# Minibinder design against a Chitinophaga ECF sigma factor

The target is an RNA polymerase sigma-70 factor of the ECF subfamily, from Chitinophaga.

Target sequence: MTAHSTDIALFHLVKANSIEGFTALYARHWEELYGYAFKILPDKDHVEDVLQELFLHIWDKRDTINIESSVKAYLFKSLKNRIYNFLKANAVKHAHYQVLLNSISSLAEEDTIIEKKEHTKRLLHHLEVLPDKMRRIAKLYLMEGLNIKEISDHLSLSEHTIRNQLNNVRRRLLRK

Starting binder sequence: MLKALARAAFRLAFSVMSENHGGGGLSEDAWKIAEAFMSLFLELAEQIKKKEKKKKKKKKKKK

Modelled complex:
């Protein structure tokens, strides 16, 4: 085993109240979880909310959660359930969420066969191969953390244009 | 206000990690910064829970 602990070892550190272990667990898995959620959820604020809820739940319930085999499978199952519950709770307000709920069902069936290394590489690749305007907007939004209004002010583009570009980013990520 | 600060702390930890993902890992300094933001996030989340428990206690007393 390498000097960096296994997922199970990191989770046991979390059970021992280790902030170091908690941060390491998040750092190891955040890219894959974020990429998955961003394909489904309407914007990065909602993606960040479900990731925040997921990891806060792990910390809060660390004494009672038992993960016997795959921490990653647990993380993805928990993430899918939270995305599903978010979309279901808001489906009455947002008619398009029903389409997204169907996407979760399809991805859930393929979750057990998705290659972990491939998922991370595809996200990084898709960001770097985006057309220049789209890439700049995606980097400001995803990497620099600007909201749509802030990007609009920064680039002197309308909020409508920025939303359209971010939707194009999401569509490209869904094409696989 | 506490929820906004907690979200910001989590987002800052995320930002530190995302800036270094292409470099094959986090530097020791970046790692300590991410840990500090994550620690702050967890502390703020605990304060939010305590605040929400106090509100529930006050509602029960009215009955």
């Amino acid at each position: 085993m390498t000097a960096h602990s296994t997922d199970i070892a990191l989770f046991h550190l979390v059970k021992a109240n280790s902030i170091e272990g908690f941060t390491a667990l998040y750092a190891r898995h955040w890219e894959e979880l974020y990429g998955y959620a961003f394909k489904i959820l309407p914007d990065k604020d909602h993606v960040e909310d479900v990731l925040q809820e997921l990891f806060l739940h792990i910390w809060d319930k660390r004494d009672t959660i038992n993960i016997e085999s795959s921490v990653k499978a647990y993380l993805f199952k928990s993430l899918k359930n939270r995305i599903y519950n978010f979309l279901k709770a808001n489906a009455v307000k947002h008619a398009h969420y029903q389409v997204l709920l169907n996407s979760i069902s399809s991805l859930a069936e393929e979750d057990t066969i998705i290659e972990k290394k491939e998922h991370t590489k595809r996200l990084l690749h898709h960001l770097e191969v985006l057309p220049d305007k789209m890439r700049r907007i995606a980097k400001l939004y995803l990497m620099e953390g600007l909201n749509i209004k802030e990007i609009s002010d920064h680039l002197s583009l309308s909020e409508h244009t920025i939303r359209n570009q971010l939707n194009n980013v999401r569509r490209r990520l869904l094409r696989k | 206000m506490l929820k906004a600060l907690a979200r910001a702390a989590f987002r800052l930890a995320f930002s530190v990690m995302s800036e270094n993902h292409g470099g094959g890992g986090l530097s020791e300094d970046a790692w300590k910064i991410a840990e500090a933001f994550m620690s702050l996030f967890l502390e703020l989340a605990e304060q939010i829970k305590k605040k929400e428990k106090k509100k529930k206690k006050k509602k029960k007393k009215k009955k």

All structures and binding outcomes described here are computed predictions, and none comes from an experiment.

Trial 1. L42→W makes predicted binding much weaker than for the starting design. L42, on the binder's second helix, rests against the target's F22 and W59. With tryptophan there, the binder cannot be placed reliably, which suggests that the double ring is too bulky for this hydrophobic spot. The change is dropped.

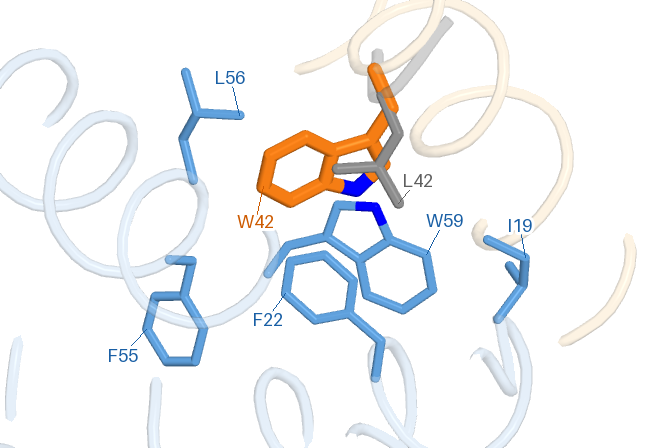
L42→W, with the variant laid onto the earlier pose near target I19, F22, L56 and W59, showing the old side chain in gray, the new one in orange and target residues in blue. Each close-up shows one of several predicted models, with close polar atoms joined by dashes; the description keeps to bonds found in a majority of the models.

Trial 2. F41→M leaves predicted binding about the same. F41, also on the second helix, touches the target's Q52, while the flexible methionine reaches F22 and L56 as well. The wider contact brings no clear gain, but an aromatic ring appears dispensable here. The starting design remains the best design so far.

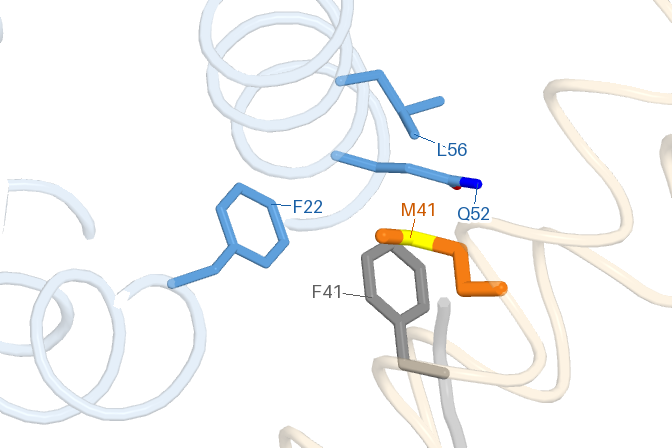
F41→M beside target F22, Q52 and L56.

Trial 3. L42→R is strongly disfavored by the calculation. Leucine's contacts with the target's F22 and W59 give way to an uncertain binding mode. Arginine is long and charged, and this nonpolar patch probably cannot compensate it for lost water. Leucine stays.

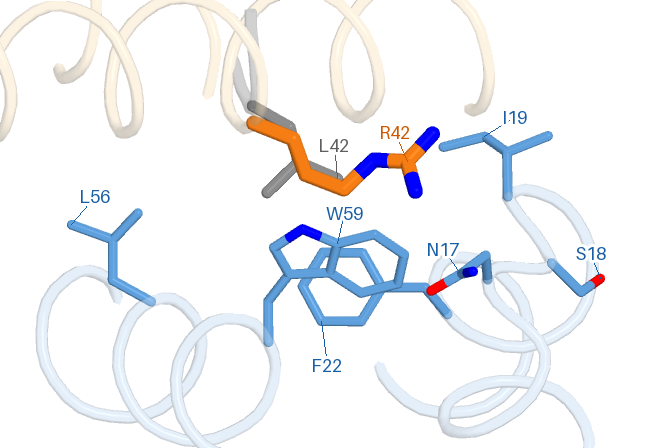
L42→R near target I19, F22, L56 and W59.

Trial 4. With M38→F, predicted binding is stronger. Methionine on the second helix lies against the target's F22 and Y26, and phenylalanine keeps both contacts while adding T23. A broad, rigid ring plausibly covers this aromatic surface better than a thin chain does. This becomes the best design so far.

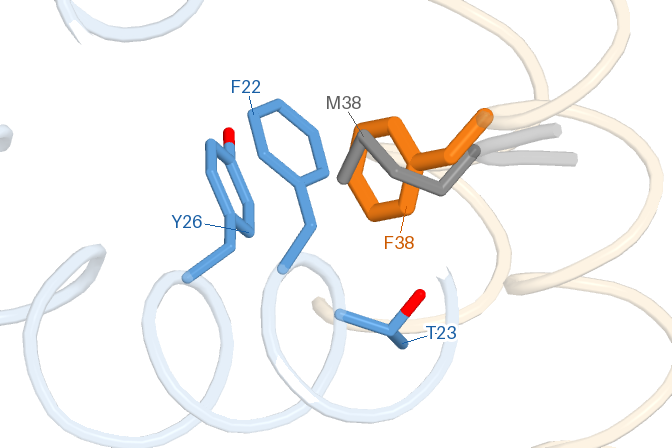
M38→F beside target F22, T23 and Y26.

Trial 5. L42→A gives far weaker predicted binding than the best design so far, and no dependable complex emerges. Alanine is nonpolar but probably too short to bridge the target's F22 and W59 as leucine does. Together with the tryptophan result, this points to a narrow range of acceptable sizes. The change is discarded.

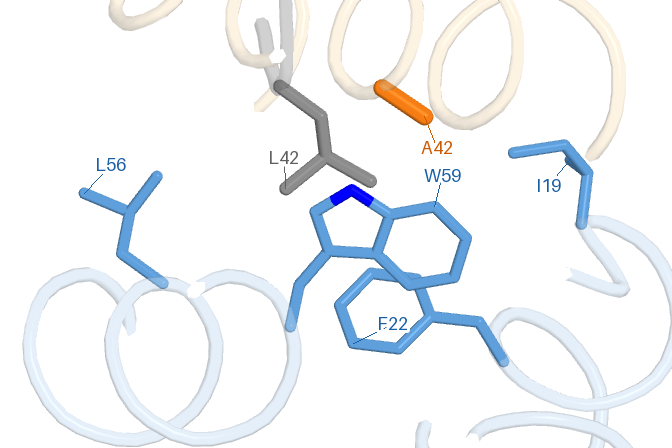
L42→A near target I19, F22, L56 and W59.

Trial 6. The calculation strongly disfavors R7→Q/F41→I. In the best design so far, R7 on the first helix forms a salt bridge with the target's D49, and F41 touches Q52 and L56. The variant's placement is uncertain. Glutamine removes the charge, and isoleucine branches close to the backbone and has less reach, so either could be responsible. Neither is kept.

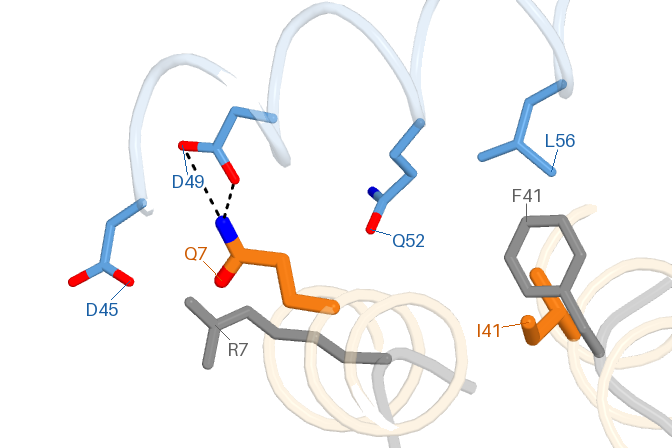
R7→Q/F41→I with target D45, D49, Q52 and L56.

Trial 7. Predicted binding is much weaker with F14→G/W31→G. F14, on the first helix, sits among the target's Y26, W30, Y34 and E48, while W31, on the second, covers T23, A24 and A27. Glycine removes both side chains and tends to destabilize helices, which may explain why no reliable arrangement is found. The two effects cannot be separated, and both changes are dropped.

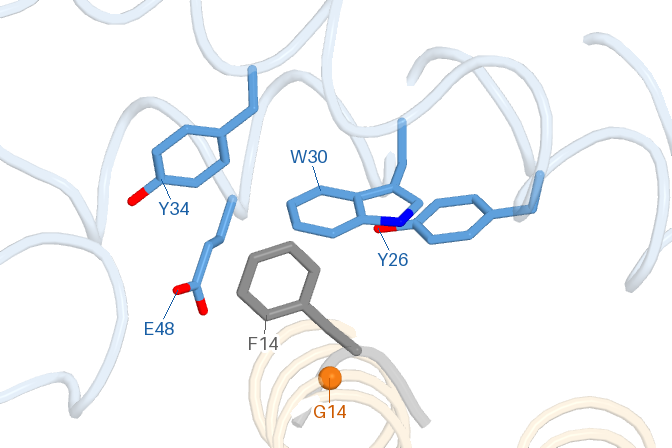
F14→G, with the variant laid onto the earlier pose near target Y26, W30, Y34 and E48.

Trial 8. L42→V is disfavored by the calculation, though less severely than the earlier replacements at this position. The binder settles in a different orientation, with valine still touching the target's W59 but meeting I19 in place of F22. Valine seems to preserve some hydrophobic fit while lacking leucine's reach. L42 is retained.

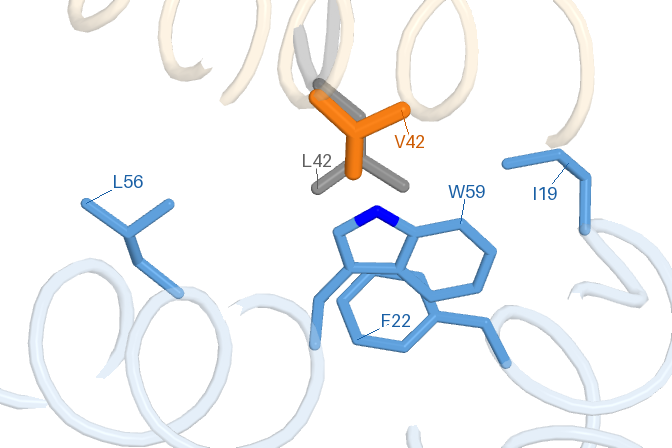
L42→V among target I19, F22, L56 and W59.

Trial 9. F41→Y leads to much weaker predicted binding. Phenylalanine lies against the target's Q52 and L56, whereas the tyrosine variant has no trustworthy placement. Since both phenylalanine and methionine are tolerated, the added hydroxyl may be crowded or buried without a partner. The change is not kept.

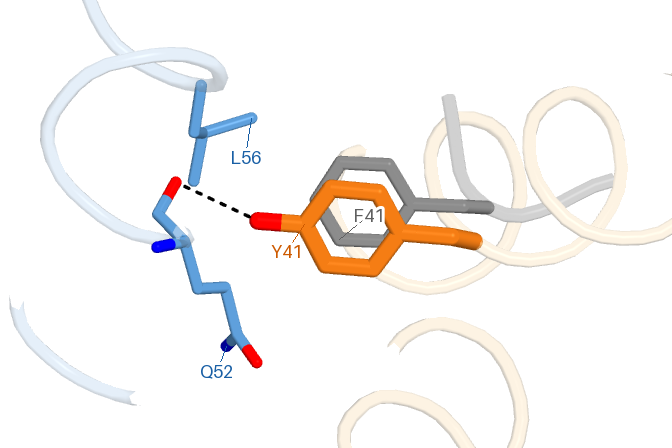
F41→Y beside target Q52 and L56.

Trial 10. F14→D/F38→M is heavily disfavored by the calculation, and the binding mode becomes uncertain. Aspartate replaces a ring that touches the target's Y26, W30 and Y34, and brings a negative charge near E48. Methionine undoes the favorable change of trial 4 beside F22, T23 and Y26. Both could hurt, and this trial does not show how much each contributes. The best design so far stands.

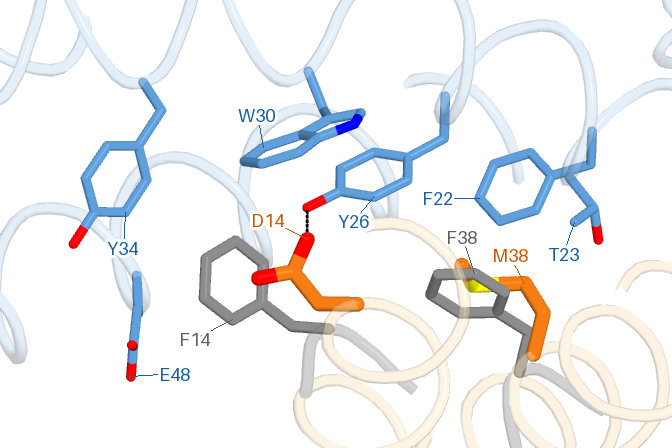
F14→D/F38→M with target F22, T23, Y26, W30, Y34 and E48.

Trial 11. After R7→E, predicted binding is far weaker. Arginine pairs with the target's D49, while the glutamate variant yields no well-defined complex. Reversing the charge probably turns attraction into repulsion along an acidic stretch that also includes D45 and E48. R7 stays.

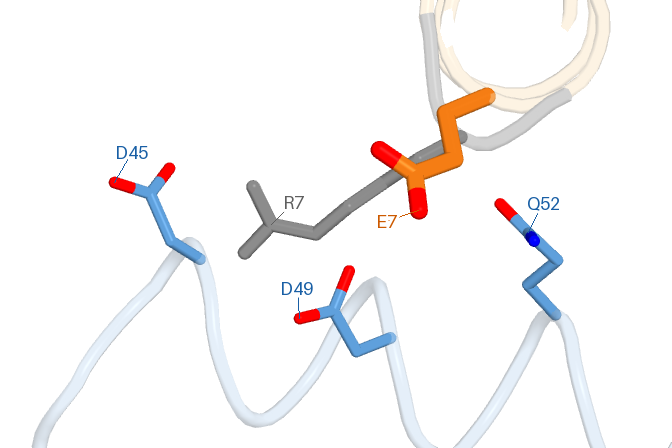
R7→E near target D45, D49 and Q52.

Trial 12. F38→V/F41→Q makes predicted binding much weaker. These neighboring rings on the second helix cover the target's F22, T23 and Y26, and its Q52 and L56, respectively. Valine is smaller and glutamine is polar, so lost hydrophobic surface is a likely reason the binder can no longer be positioned with certainty. Neither change is tested alone, and neither is carried forward.

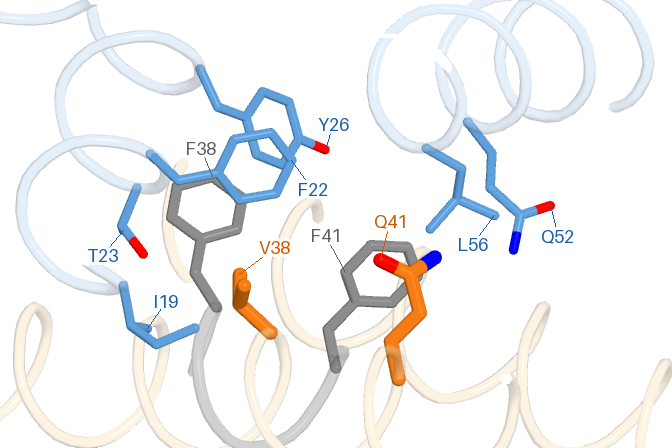
F38→V/F41→Q with target F22, T23, Y26, Q52 and L56.

Trial 13. The pair F14→Y/L42→E is strongly disfavored by the calculation, leaving the complex poorly defined. Tyrosine lengthens the side chain that sits among the target's Y26, W30, Y34 and E48, and glutamate puts a charge where leucine meets F22 and W59. Given how sensitive position 42 is, the pair says little about tyrosine at 14 by itself. Both changes are set aside.

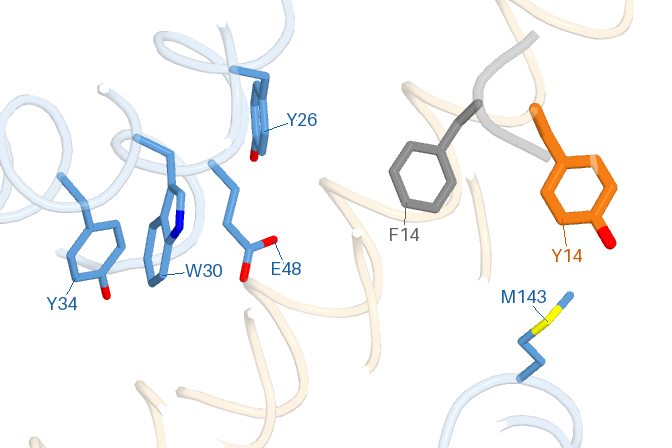
F14→Y beside target Y26, W30, Y34 and E48.

Trial 14. F14→H gives stronger predicted binding. Histidine keeps phenylalanine's contacts with the target's W30, Y34 and E48, and turns the simple contact with Y26 into a hydrogen bond. A compact ring with polar nitrogens seems well matched to a site that mixes aromatic faces with polar groups. H14 joins F38 in the best design so far.

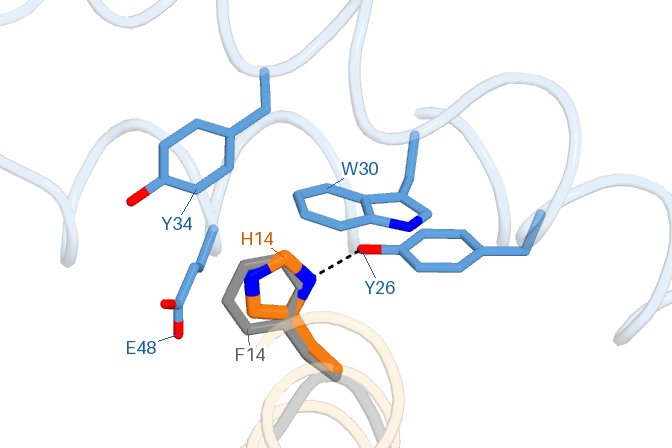
F14→H among target Y26, W30, Y34 and E48.

Trial 15. With F10→M/F38→Y, predicted binding is far weaker. F10, on the first helix, touches the target's Y26, L51 and Q52, and F38 meets Y26 too, along with F22 and T23. The variant cannot be placed convincingly. Losing the ring at 10, adding a hydroxyl at 38, or both may disturb the fit around Y26. Both phenylalanines stay.

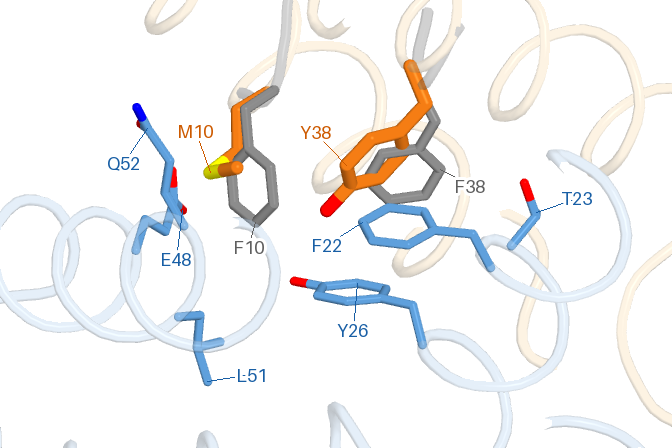
F10→M/F38→Y, with the variant laid onto the earlier pose near target F22, T23, Y26, L51 and Q52.

Trial 16. M17→F/W31→M is favored by the calculation. On the first helix, phenylalanine touches the same target residues as methionine did: Y26, A27 and W30. At 31, methionine keeps only A27 from tryptophan's contacts with T23, A24 and A27, and the binder moves somewhat on the target. The contacts alone do not explain the gain. A ring at 17 may fit better, or less bulk at 31 may let the helices settle, but neither change can be credited separately. Both are kept.

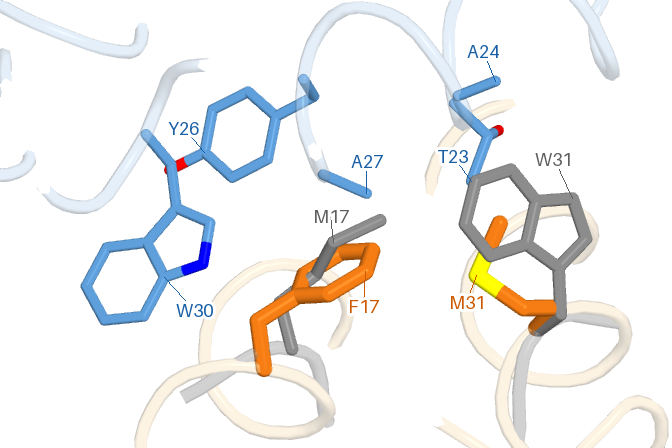
M17→F/W31→M, with the old binder laid onto the new pose near target T23, A24, Y26, A27 and W30.

The best design overall carries F14→H/M17→F/W31→M/M38→F. Its modelled interface is well defined, and its predicted binding is much stronger than that of the starting design.

Final binder sequence: MLKALARAAFRLAHSVFSENHGGGGLSEDAMKIAEAFFSLFLELAEQIKKKEKKKKKKKKKKK

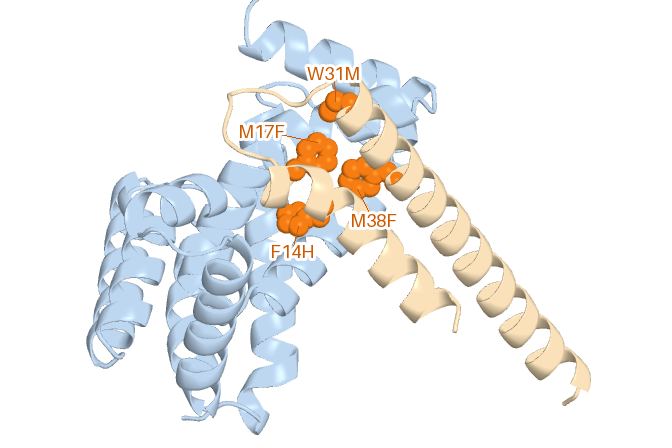
The final complex, with the target in pale blue, the binder in pale orange and the side chains that differ from the start as orange spheres.

The predictions favor a binder that covers the target's aromatic surface with closely fitted, mostly nonpolar side chains. Binder residues F10, H14, F17 and F38 all meet the target's Y26. Position 38 prefers phenylalanine to methionine, and position 14 prefers histidine, which hydrogen bonds to Y26 while touching W30 and Y34. F17 and M31 are supported only as a pair, and F10 is never varied alone.

Position 42 needs a medium-sized hydrophobic side chain against the target's F22 and W59, with leucine ahead of every alternative tried. Position 41, beside Q52 and L56, accepts phenylalanine or methionine.

Positive charge suits the acidic edges of the site. Binder R7 pairs with the target's D49, R11 with D45, E48 and D49, and K49 with D60, although only R7 is tested. Binder E35 remains close to the target's E20, a possible repulsion that no trial addresses.

The calculations argue against negative charge at 7, tyrosine at 41, and larger, smaller or charged residues at 42. With less certainty, because these changes come in pairs, they also discourage glycine or aspartate at 14, valine or tyrosine at 38, and isoleucine or glutamine at 41.